Designing an antibody against a winged helix-turn-helix protein

The target was a winged helix-turn-helix domain-containing protein from Bacteroidota, possibly just one domain of it. The site spanned two helices, the loop between them and the end of the chain. Every structure and every outcome described here was computed, and none was measured.

Target sequence: MLKEKAGVIAGNIWNALNETEGMTAKQLKKATKLVDKDLFLGLGWLLREDKVSAEEVEGELFIKLI

Starting antibody Fv: VH: QVQLVQSGAEVKKPGSSVKVSCKASGGIFLVYTISWVRQAPGQGLEWMGWIKIIEDTANYAQKFQGRVIITADESSNTAYMELNSLKSEDTAVYYCAKESRKYRDGSRRSSIRAFAIWGQGTMVTVSS VL: DIVLTQTPLSLPVSLGDQASISCRSSQSLVDSNGNTYLHWYLQKPGQSPKLLIYKVSNRASGVPDRFSGSGSGTDFTLKISRVEAEDLGVYFCSQTIDPPPYTFGAGTKLELK

In silico complex, binder last:
Amino acid sequence: MLKEKAGVIAGNIWNALNETEGMTAKQLKKATKLVDKDLFLGLGWLLREDKVSAEEVEGELFIKLI
Amino acid sequence: QVQLVQSGAEVKKPGSSVKVSCKASGGIFLVYTISWVRQAPGQGLEWMGWIKIIEDTANYAQKFQGRVIITADESSNTAYMELNSLKSEDTAVYYCAKESRKYRDGSRRSSIRAFAIWGQGTMVTVSS
Amino acid sequence: DIVLTQTPLSLPVSLGDQASISCRSSQSLVDSNGNTYLHWYLQKPGQSPKLLIYKVSNRASGVPDRFSGSGSGTDFTLKISRVEAEDLGVYFCSQTIDPPPYTFGAGTKLELK
Repeated sequence: MLKEKAGVIAGNIWNALNETEGMTAKQLKKATKLVDKDLFLGLGWLLREDKVSAEEVEGELFIKLI
Repeated sequence: QVQLVQSGAEVKKPGSSVKVSCKASGGIFLVYTISWVRQAPGQGLEWMGWIKIIEDTANYAQKFQGRVIITADESSNTAYMELNSLKSEDTAVYYCAKESRKYRDGSRRSSIRAFAIWGQGTMVTVSS
Repeated sequence: DIVLTQTPLSLPVSLGDQASISCRSSQSLVDSNGNTYLHWYLQKPGQSPKLLIYKVSNRASGVPDRFSGSGSGTDFTLKISRVEAEDLGVYFCSQTIDPPPYTFGAGTKLELK
């Protein structure tokens, strides 16, 4: 149930990131229409699988595919 | 799959403006980069500019700087190209095209940057 | 602006012939990551351009293997091993290296003798 949801969310995030060279968490949230808890649930999945990098740039979290 | 559908043909007088629409379906419009490319009758292809929709930023070829405005409307999944102060040499078919996505493969990442998806084109005729 | 020079501008063929189209760039199309942003499109009469080859030698989805691309730096070639009727039209090379503008070659018309 939650694991399936997390997988679907991770897929949506991946598809959004695959259109760009990366984006801020705010932009990613806007593109995926996710609330904070779901966004970070999906990001956690992608981070665990080494599919994304996330780094803080000038106080903003920037995410991109690796 | 992603599709781009453009507005219909237009006939315009010199000095007027035209605004061509490009409606996207089948993906996440907000993260697209949409380019506009034109082709005068019997001529080659000419890139006019792009919009990166998530950033709400546009870049224009210098030839069109000051005459072209490229915008996007998130609520309708539609990009627009407006060309002002029309002249007879602006008679052309105008295409919108989506830049192909960055694709990750077994080498971790690869960038494509080609125009894989094109609208059907919009003929704009400028005559007096 | 990067100038792409295509030769020939017109290429008369018979069906079954091999065809070869050249594209020369006024400057290198290799970015700092080693990617070469030279692409090939086919435009059939009355249609939008269609992507054939991206980044020199990669066939787009659904493109037959009789199409191949090669080259490096500033000199590039598109080859068709056995021309079929569906291959007739105008071929454009294109570059998308940053910074813009992005540019196209003038086109090569592949037509029957």

HC and LC mark the antibody's heavy and light chains, each numbered sequentially. At the start, HC Ile28 rested on target Ala16, HC Leu30 on target Lys30 and Ala31, and HC Ile54 on target Gln27. HC Val31, Tyr32, Lys98 and Arg101 surrounded target Glu19. Each variant was built on the current lead, initially this design, and compared with it.

The first variant combined HC Lys102Pro, Tyr103Trp and Ser111Thr in CDR-H3. The old lysine and tyrosine grazed target Asn18, and the serine grazed target Glu21. It came out about level in the prediction and was not kept. HC Pro102 packed against target Glu19 and Thr20, while HC Thr111 and Arg109 hydrogen-bonded to target Glu21 and Asn18, respectively. These added contacts brought no evident advantage.

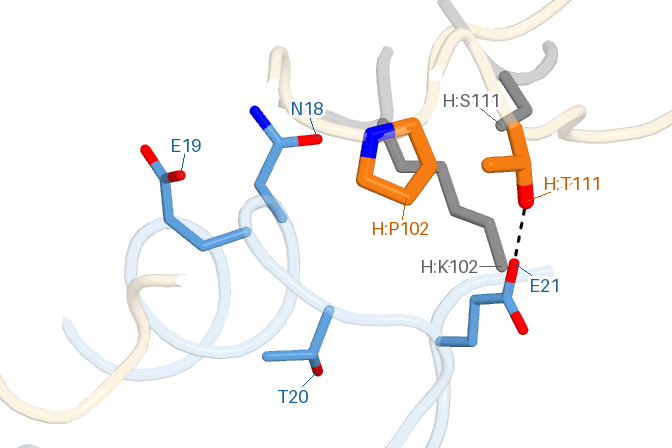
HC Lys102Pro and Ser111Thr near target Asn18 to Glu21, with old side chains gray, new ones orange and target residues blue. Dashes in these pictures mark polar contacts in a single prediction; the text follows the consensus of the predictions, so the two can differ.

Next came HC Ile28Gln, Tyr32Arg, Arg101Ser and Arg108Asn. The first three positions had touched target Ala16, Glu19, and both Asn18 and Glu19, respectively; HC Arg108 had no steady partner. The set was expected to hurt badly, and no reliable binding geometry emerged. Replacing three packing side chains at once probably removed too much support.

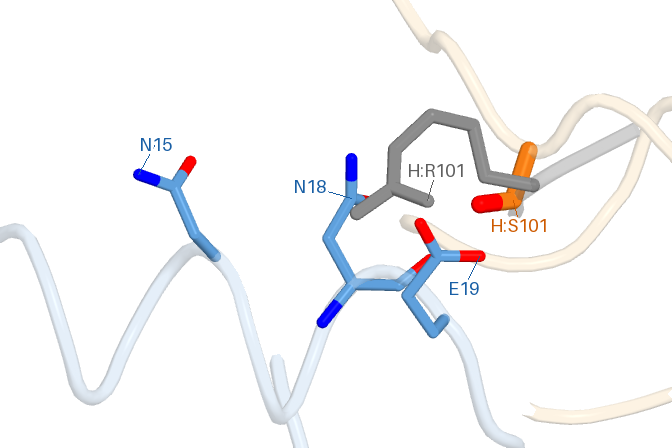
HC Arg101Ser, overlaid on the earlier pose, near target Asn15, Asn18 and Glu19.

HC Val31Glu, Ile54Ser, Glu55Thr and Arg101Lys replaced two neighbors of target Glu19 (valine and arginine), the isoleucine on target Gln27 and an unengaged glutamate. This variant fell far behind in the prediction and could not be placed confidently. A new carboxylate beside target Glu19 may have been repelled, though the other substitutions could also have contributed.

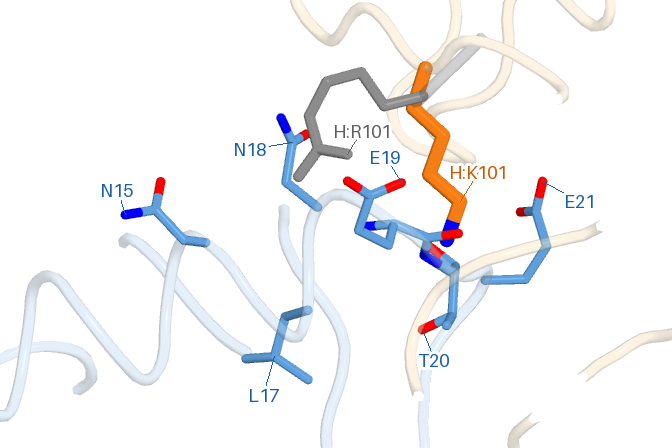
HC Arg101Lys, overlaid on the earlier pose, near target Asn18, Glu19 and Glu21.

HC Lys102Ser and Arg104Lys changed two residues that brushed target Asn18, the arginine also brushing target Trp14. The pair was expected to help, and the variant became the current lead. HC Ser102 hydrogen-bonded to target Asn18, including backbone to backbone, HC Lys104 bonded to the backbone of target Ile66, and HC Arg109 gained a bond to target Asn18. Smaller side chains may have let the loop settle closer.

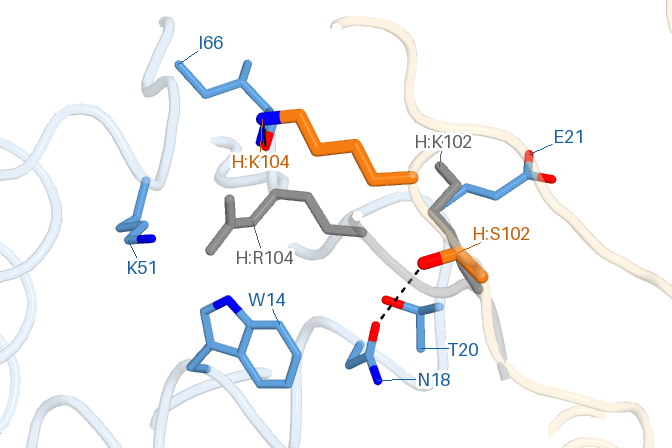
HC Lys102Ser and Arg104Lys near target Trp14, Asn18 and Ile66.

In the new lead, HC Ile28 packed against target Asn15 and Ala16, HC Tyr32 against target Glu19, and HC Ser111 hydrogen-bonded to target Glu21. Introducing HC Ile28Leu, Tyr32Phe and Ser111Asp gave what was expected to be a weaker binder. The leucine kept only target Ala16, and the phenylalanine hardly reached target Glu19. Both HC Asp111 and LC Asp98 sat near target Glu21, suggesting charge repulsion.

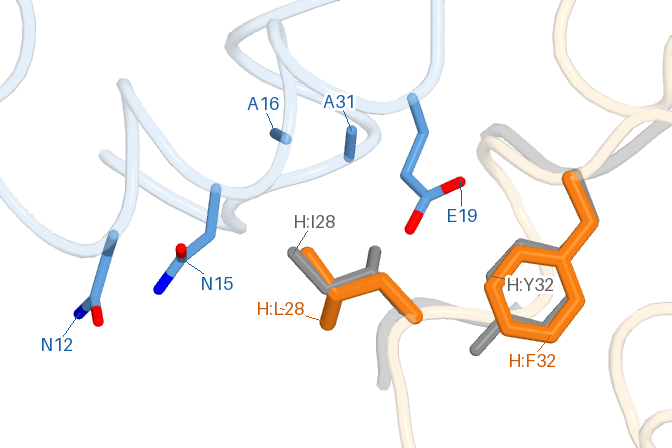
HC Ile28Leu and Tyr32Phe near target Asn15, Ala16 and Glu19.

Another variant carried HC Leu30Asn, Lys104Glu and Arg109Ser with LC Asn33Tyr. The leucine had covered target Lys30 and Ala31, the lysine had bonded to target Ile66, and the arginine had engaged target Asn18 and Leu65; the LC position was free. It came out behind in the prediction. HC Asn30 made only faint contact, the other new residues made no steady contact, and HC Ser111 lost target Glu21. Losing hold at both ends of the site was the likely cause.

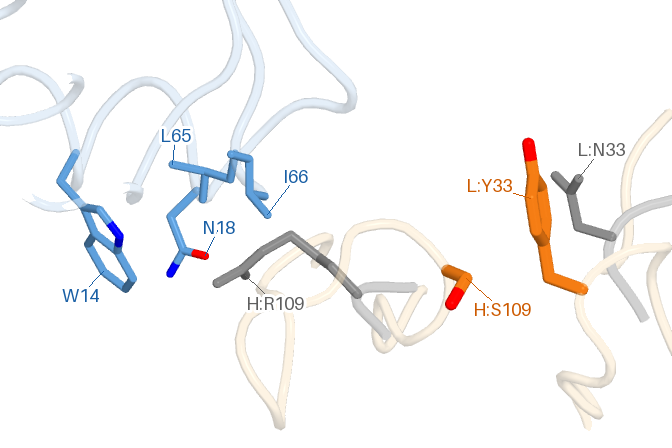
HC Arg109Ser and LC Asn33Tyr, with target Trp14, Asn18, Leu65 and Ile66.

HC Ile53Pro, Ser100Lys and Ser107Arg altered three positions with no steady target contact. The result was expected to be a stronger binder and took over as the current lead. The new residues stayed unengaged, but HC Val31, Ile54 and Arg101 gained packing on target Met23, Lys30 and Glu21, respectively, while HC Ser102 lost a hydrogen bond to target Asn18. The benefit was presumably indirect, perhaps through loop shape or added positive charge near an acidic patch.

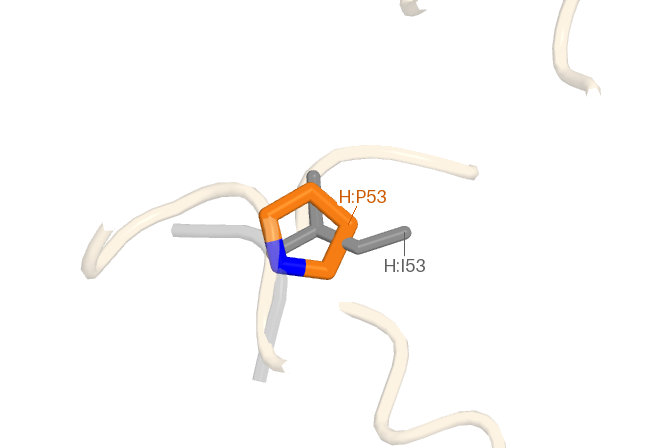
HC Ile53Pro, with no target residue close enough to be drawn.

HC Leu30Gln and Ser102Tyr followed, replacing the leucine on target Lys30 and Ala31 and a serine now lightly touching target Asn18 and Thr20. The prediction put this variant far behind. HC Tyr102 packed against target Asn18, Thr20 and Glu21, but HC Gln30 merely grazed target Lys33, and HC Val31 and Arg101 lost contacts. The bulky ring, the missing leucine or both may have shifted the antibody.

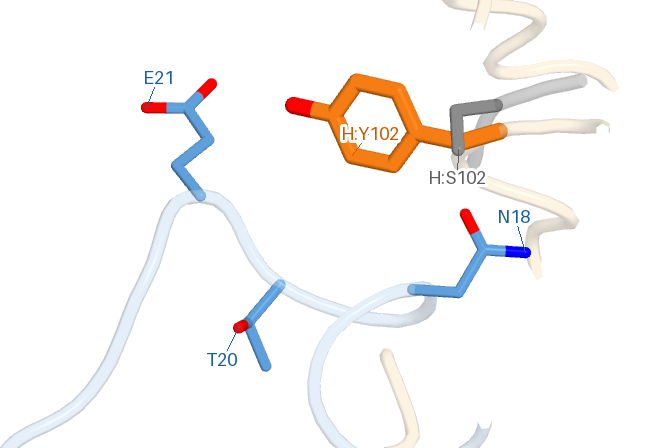
HC Ser102Tyr near target Asn18, Thr20 and Glu21, with the old binder overlaid on the new pose.

HC Leu30Ser, Glu99Leu and Arg109Asp replaced the same leucine, an unengaged glutamate and the arginine lying on target Leu65. Together they were expected to hurt greatly. HC Ser30 scarcely reached target Ala31, HC Asp109 made no steady contact, and HC Ser111 lost its bond to target Glu21. New contacts from HC Ile54 and Tyr103 apparently could not make up for the shortened side chains.

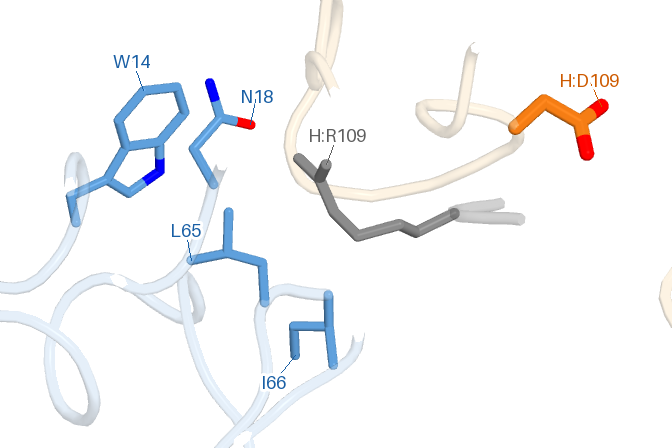
HC Arg109Asp near target Trp14, Asn18, Leu65 and Ile66.

HC Arg109Asp was also tried with HC Val31Ile and Glu55Ile. The valine had nestled among target Ala16, Glu19 and Met23, and the glutamate had skimmed target Gln27. This was expected to be a much weaker binder, with no dependable pose. Isoleucine may have crowded the valine's niche, but losing the arginine was an equally plausible cause.

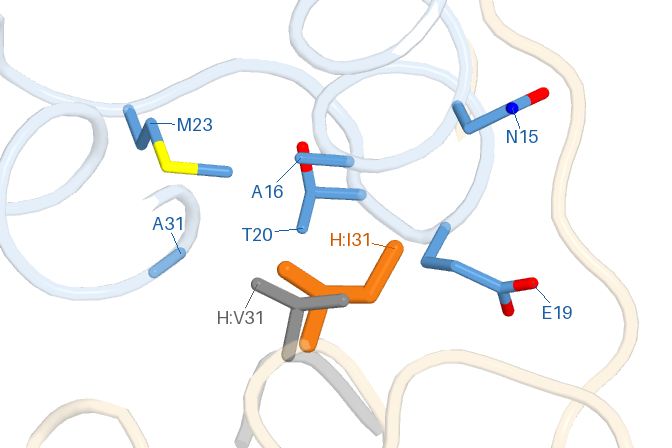
HC Val31Ile, overlaid on the earlier pose, near target Ala16, Glu19 and Met23.

HC Tyr32Leu and Ser111Asp revisited the packing on target Glu19 and the hydrogen bond to target Glu21. The variant came out behind in the prediction. The leucine still touched target Glu19, while the aspartate pressed against target Glu21. Trading a hydrogen-bond donor for a like charge again looked like the problem, although it was never tested alone.

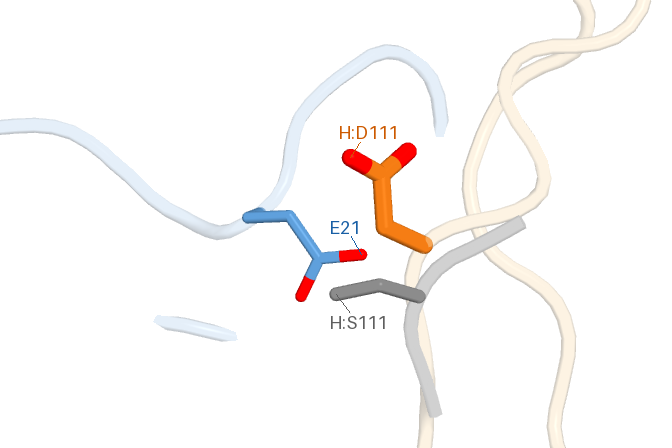
HC Ser111Asp beside target Glu21.

HC Val31Ile returned alongside HC Ile54Val and Arg109Pro, changing the residue in that niche, the packing on target Gln27 and Lys30, and the contact with target Leu65. The combination was expected to hurt severely, and its placement was uncertain. Even modest hydrophobic swaps might have spoiled the fit, and proline could not match arginine's reach.

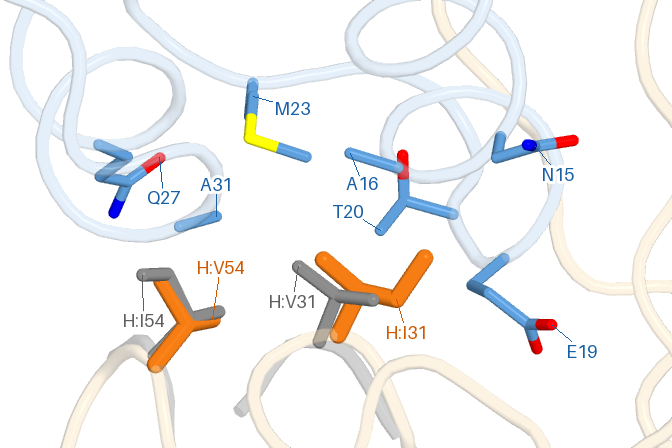
HC Val31Ile and Ile54Val, overlaid on the earlier pose, near target Ala16, Glu19, Met23 and Gln27.

Among HC Glu55Asp, Tyr103Lys, Ala114Pro and LC Asp98Glu, only the first replaced a residue touching the target, lightly, at Gln27. This variant came out ahead in the prediction and became the current lead. HC Asp55 kept that faint contact and the others made no steady ones, so their contacts did not explain the gain.

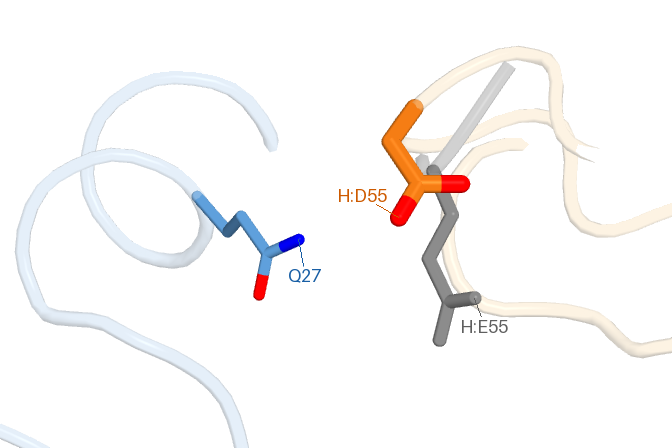
HC Glu55Asp near target Gln27.

HC Ile28Ser, Ser102Leu and Arg109Ser were then tested. In the lead, the isoleucine covered target Asn15 and Ala16, the serine bonded to the backbone of target Thr20, and the arginine bonded to target Asn18 while lying on Leu65 and Ile66. A much weaker binder was expected, and the model found no convincing pose. The substitutions probably stripped both packing and hydrogen bonds.

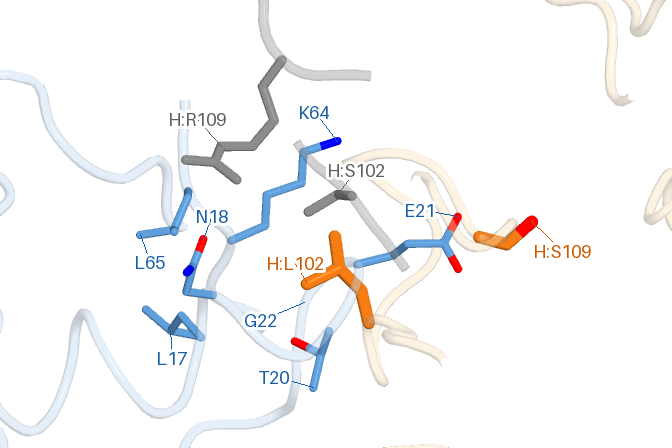
HC Arg109Ser and Ser102Leu, overlaid on the earlier pose, near target Asn18, Thr20 and Leu65.

HC Val31Leu, Tyr32Asn and Lys98Thr changed three partners of target Glu19, the first two packing on it and the lysine forming a salt bridge. The variant landed far behind in the prediction, without a trustworthy pose. Threonine could not supply that positive charge, so the glutamate plausibly lost its counterion along with its snug surroundings.

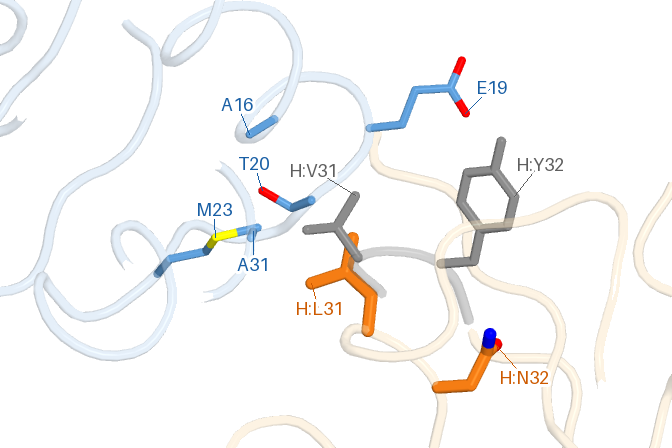
HC Val31Leu and Tyr32Asn near target Ala16, Glu19 and Met23.

HC Leu30Tyr, Arg101Tyr and Ser102Phe put aromatic rings in place of the leucine on target Lys30, the arginine now salt-bridged to target Glu21 and the serine bonded to target Thr20. They were expected to hurt. HC Tyr30 spread over target Gln27, Lys30 and Ala31, but HC Tyr101 lost the salt bridge, HC Phe102 had no steady partner, and HC Val31 lost target Ala16 and Met23. Extra bulk seemed a poor exchange for specific polar contacts.

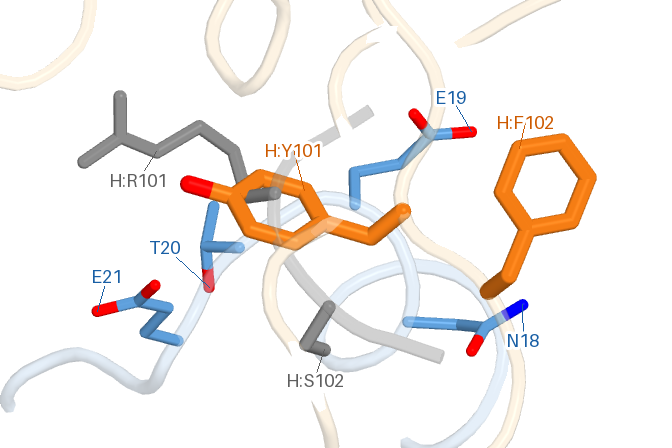
HC Arg101Tyr and Ser102Phe near target Asn18 to Glu21.

HC Leu30Thr, Arg109Ile, Ser111Asn and Arg113Ile replaced the leucine on target Lys30, the arginine spanning target Asn18, Leu65 and Ile66, and two partners of target Glu21, one hydrogen-bonded and one salt-bridged. The prediction left this variant far behind, with no confident placement. Removing two engaged arginines was a likely contributor.

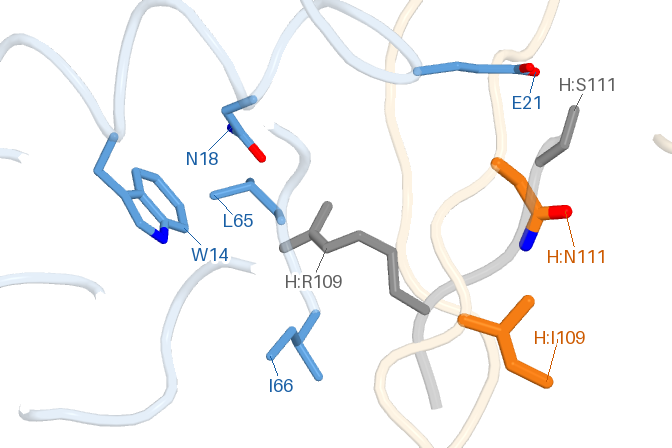
HC Arg109Ile and Ser111Asn near target Asn18, Glu21, Leu65 and Ile66.

The best design overall carried HC Ile53Pro, Glu55Asp, Ser100Lys, Lys102Ser, Tyr103Lys, Arg104Lys, Ser107Arg and Ala114Pro, plus LC Asp98Glu. It was expected to be a much stronger binder than the start, though its predicted interface was only moderately confident.

Its sequence: VH: QVQLVQSGAEVKKPGSSVKVSCKASGGIFLVYTISWVRQAPGQGLEWMGWIKPIDDTANYAQKFQGRVIITADESSNTAYMELNSLKSEDTAVYYCAKEKRSKKDGRRRSSIRPFAIWGQGTMVTVSS VL: DIVLTQTPLSLPVSLGDQASISCRSSQSLVDSNGNTYLHWYLQKPGQSPKLLIYKVSNRASGVPDRFSGSGSGTDFTLKISRVEAEDLGVYFCSQTIEPPPYTFGAGTKLELK

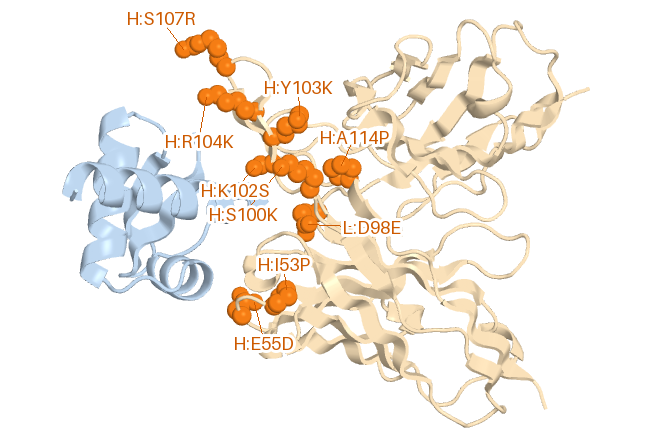
The whole final complex, with the target pale blue, the binder pale orange and side chains that differ from the start as orange spheres.

The predictions favored a heavy-chain interface with positive charges and hydrogen-bond donors facing the target's two glutamates: HC Lys98 at target Glu19, and HC Arg101, Ser111 and Arg113 at target Glu21. They favored a small polar residue at HC 102, beside the target's loop backbone, and arginine at HC 109, able to bond to target Asn18 while lying on Leu65 and Ile66. Against the helices they preferred the original, mostly hydrophobic HC Ile28, Leu30, Val31, Tyr32 and Ile54.

They disfavored acids next to target Glu19 or Glu21, large hydrophobic or aromatic residues at HC 102, and replacement of HC Leu30, Val31 or Arg109. Substitutions always came in groups, so these preferences remain inferences. The predicted gains came from keeping the main contacts and changing residues that touched the target lightly or not at all.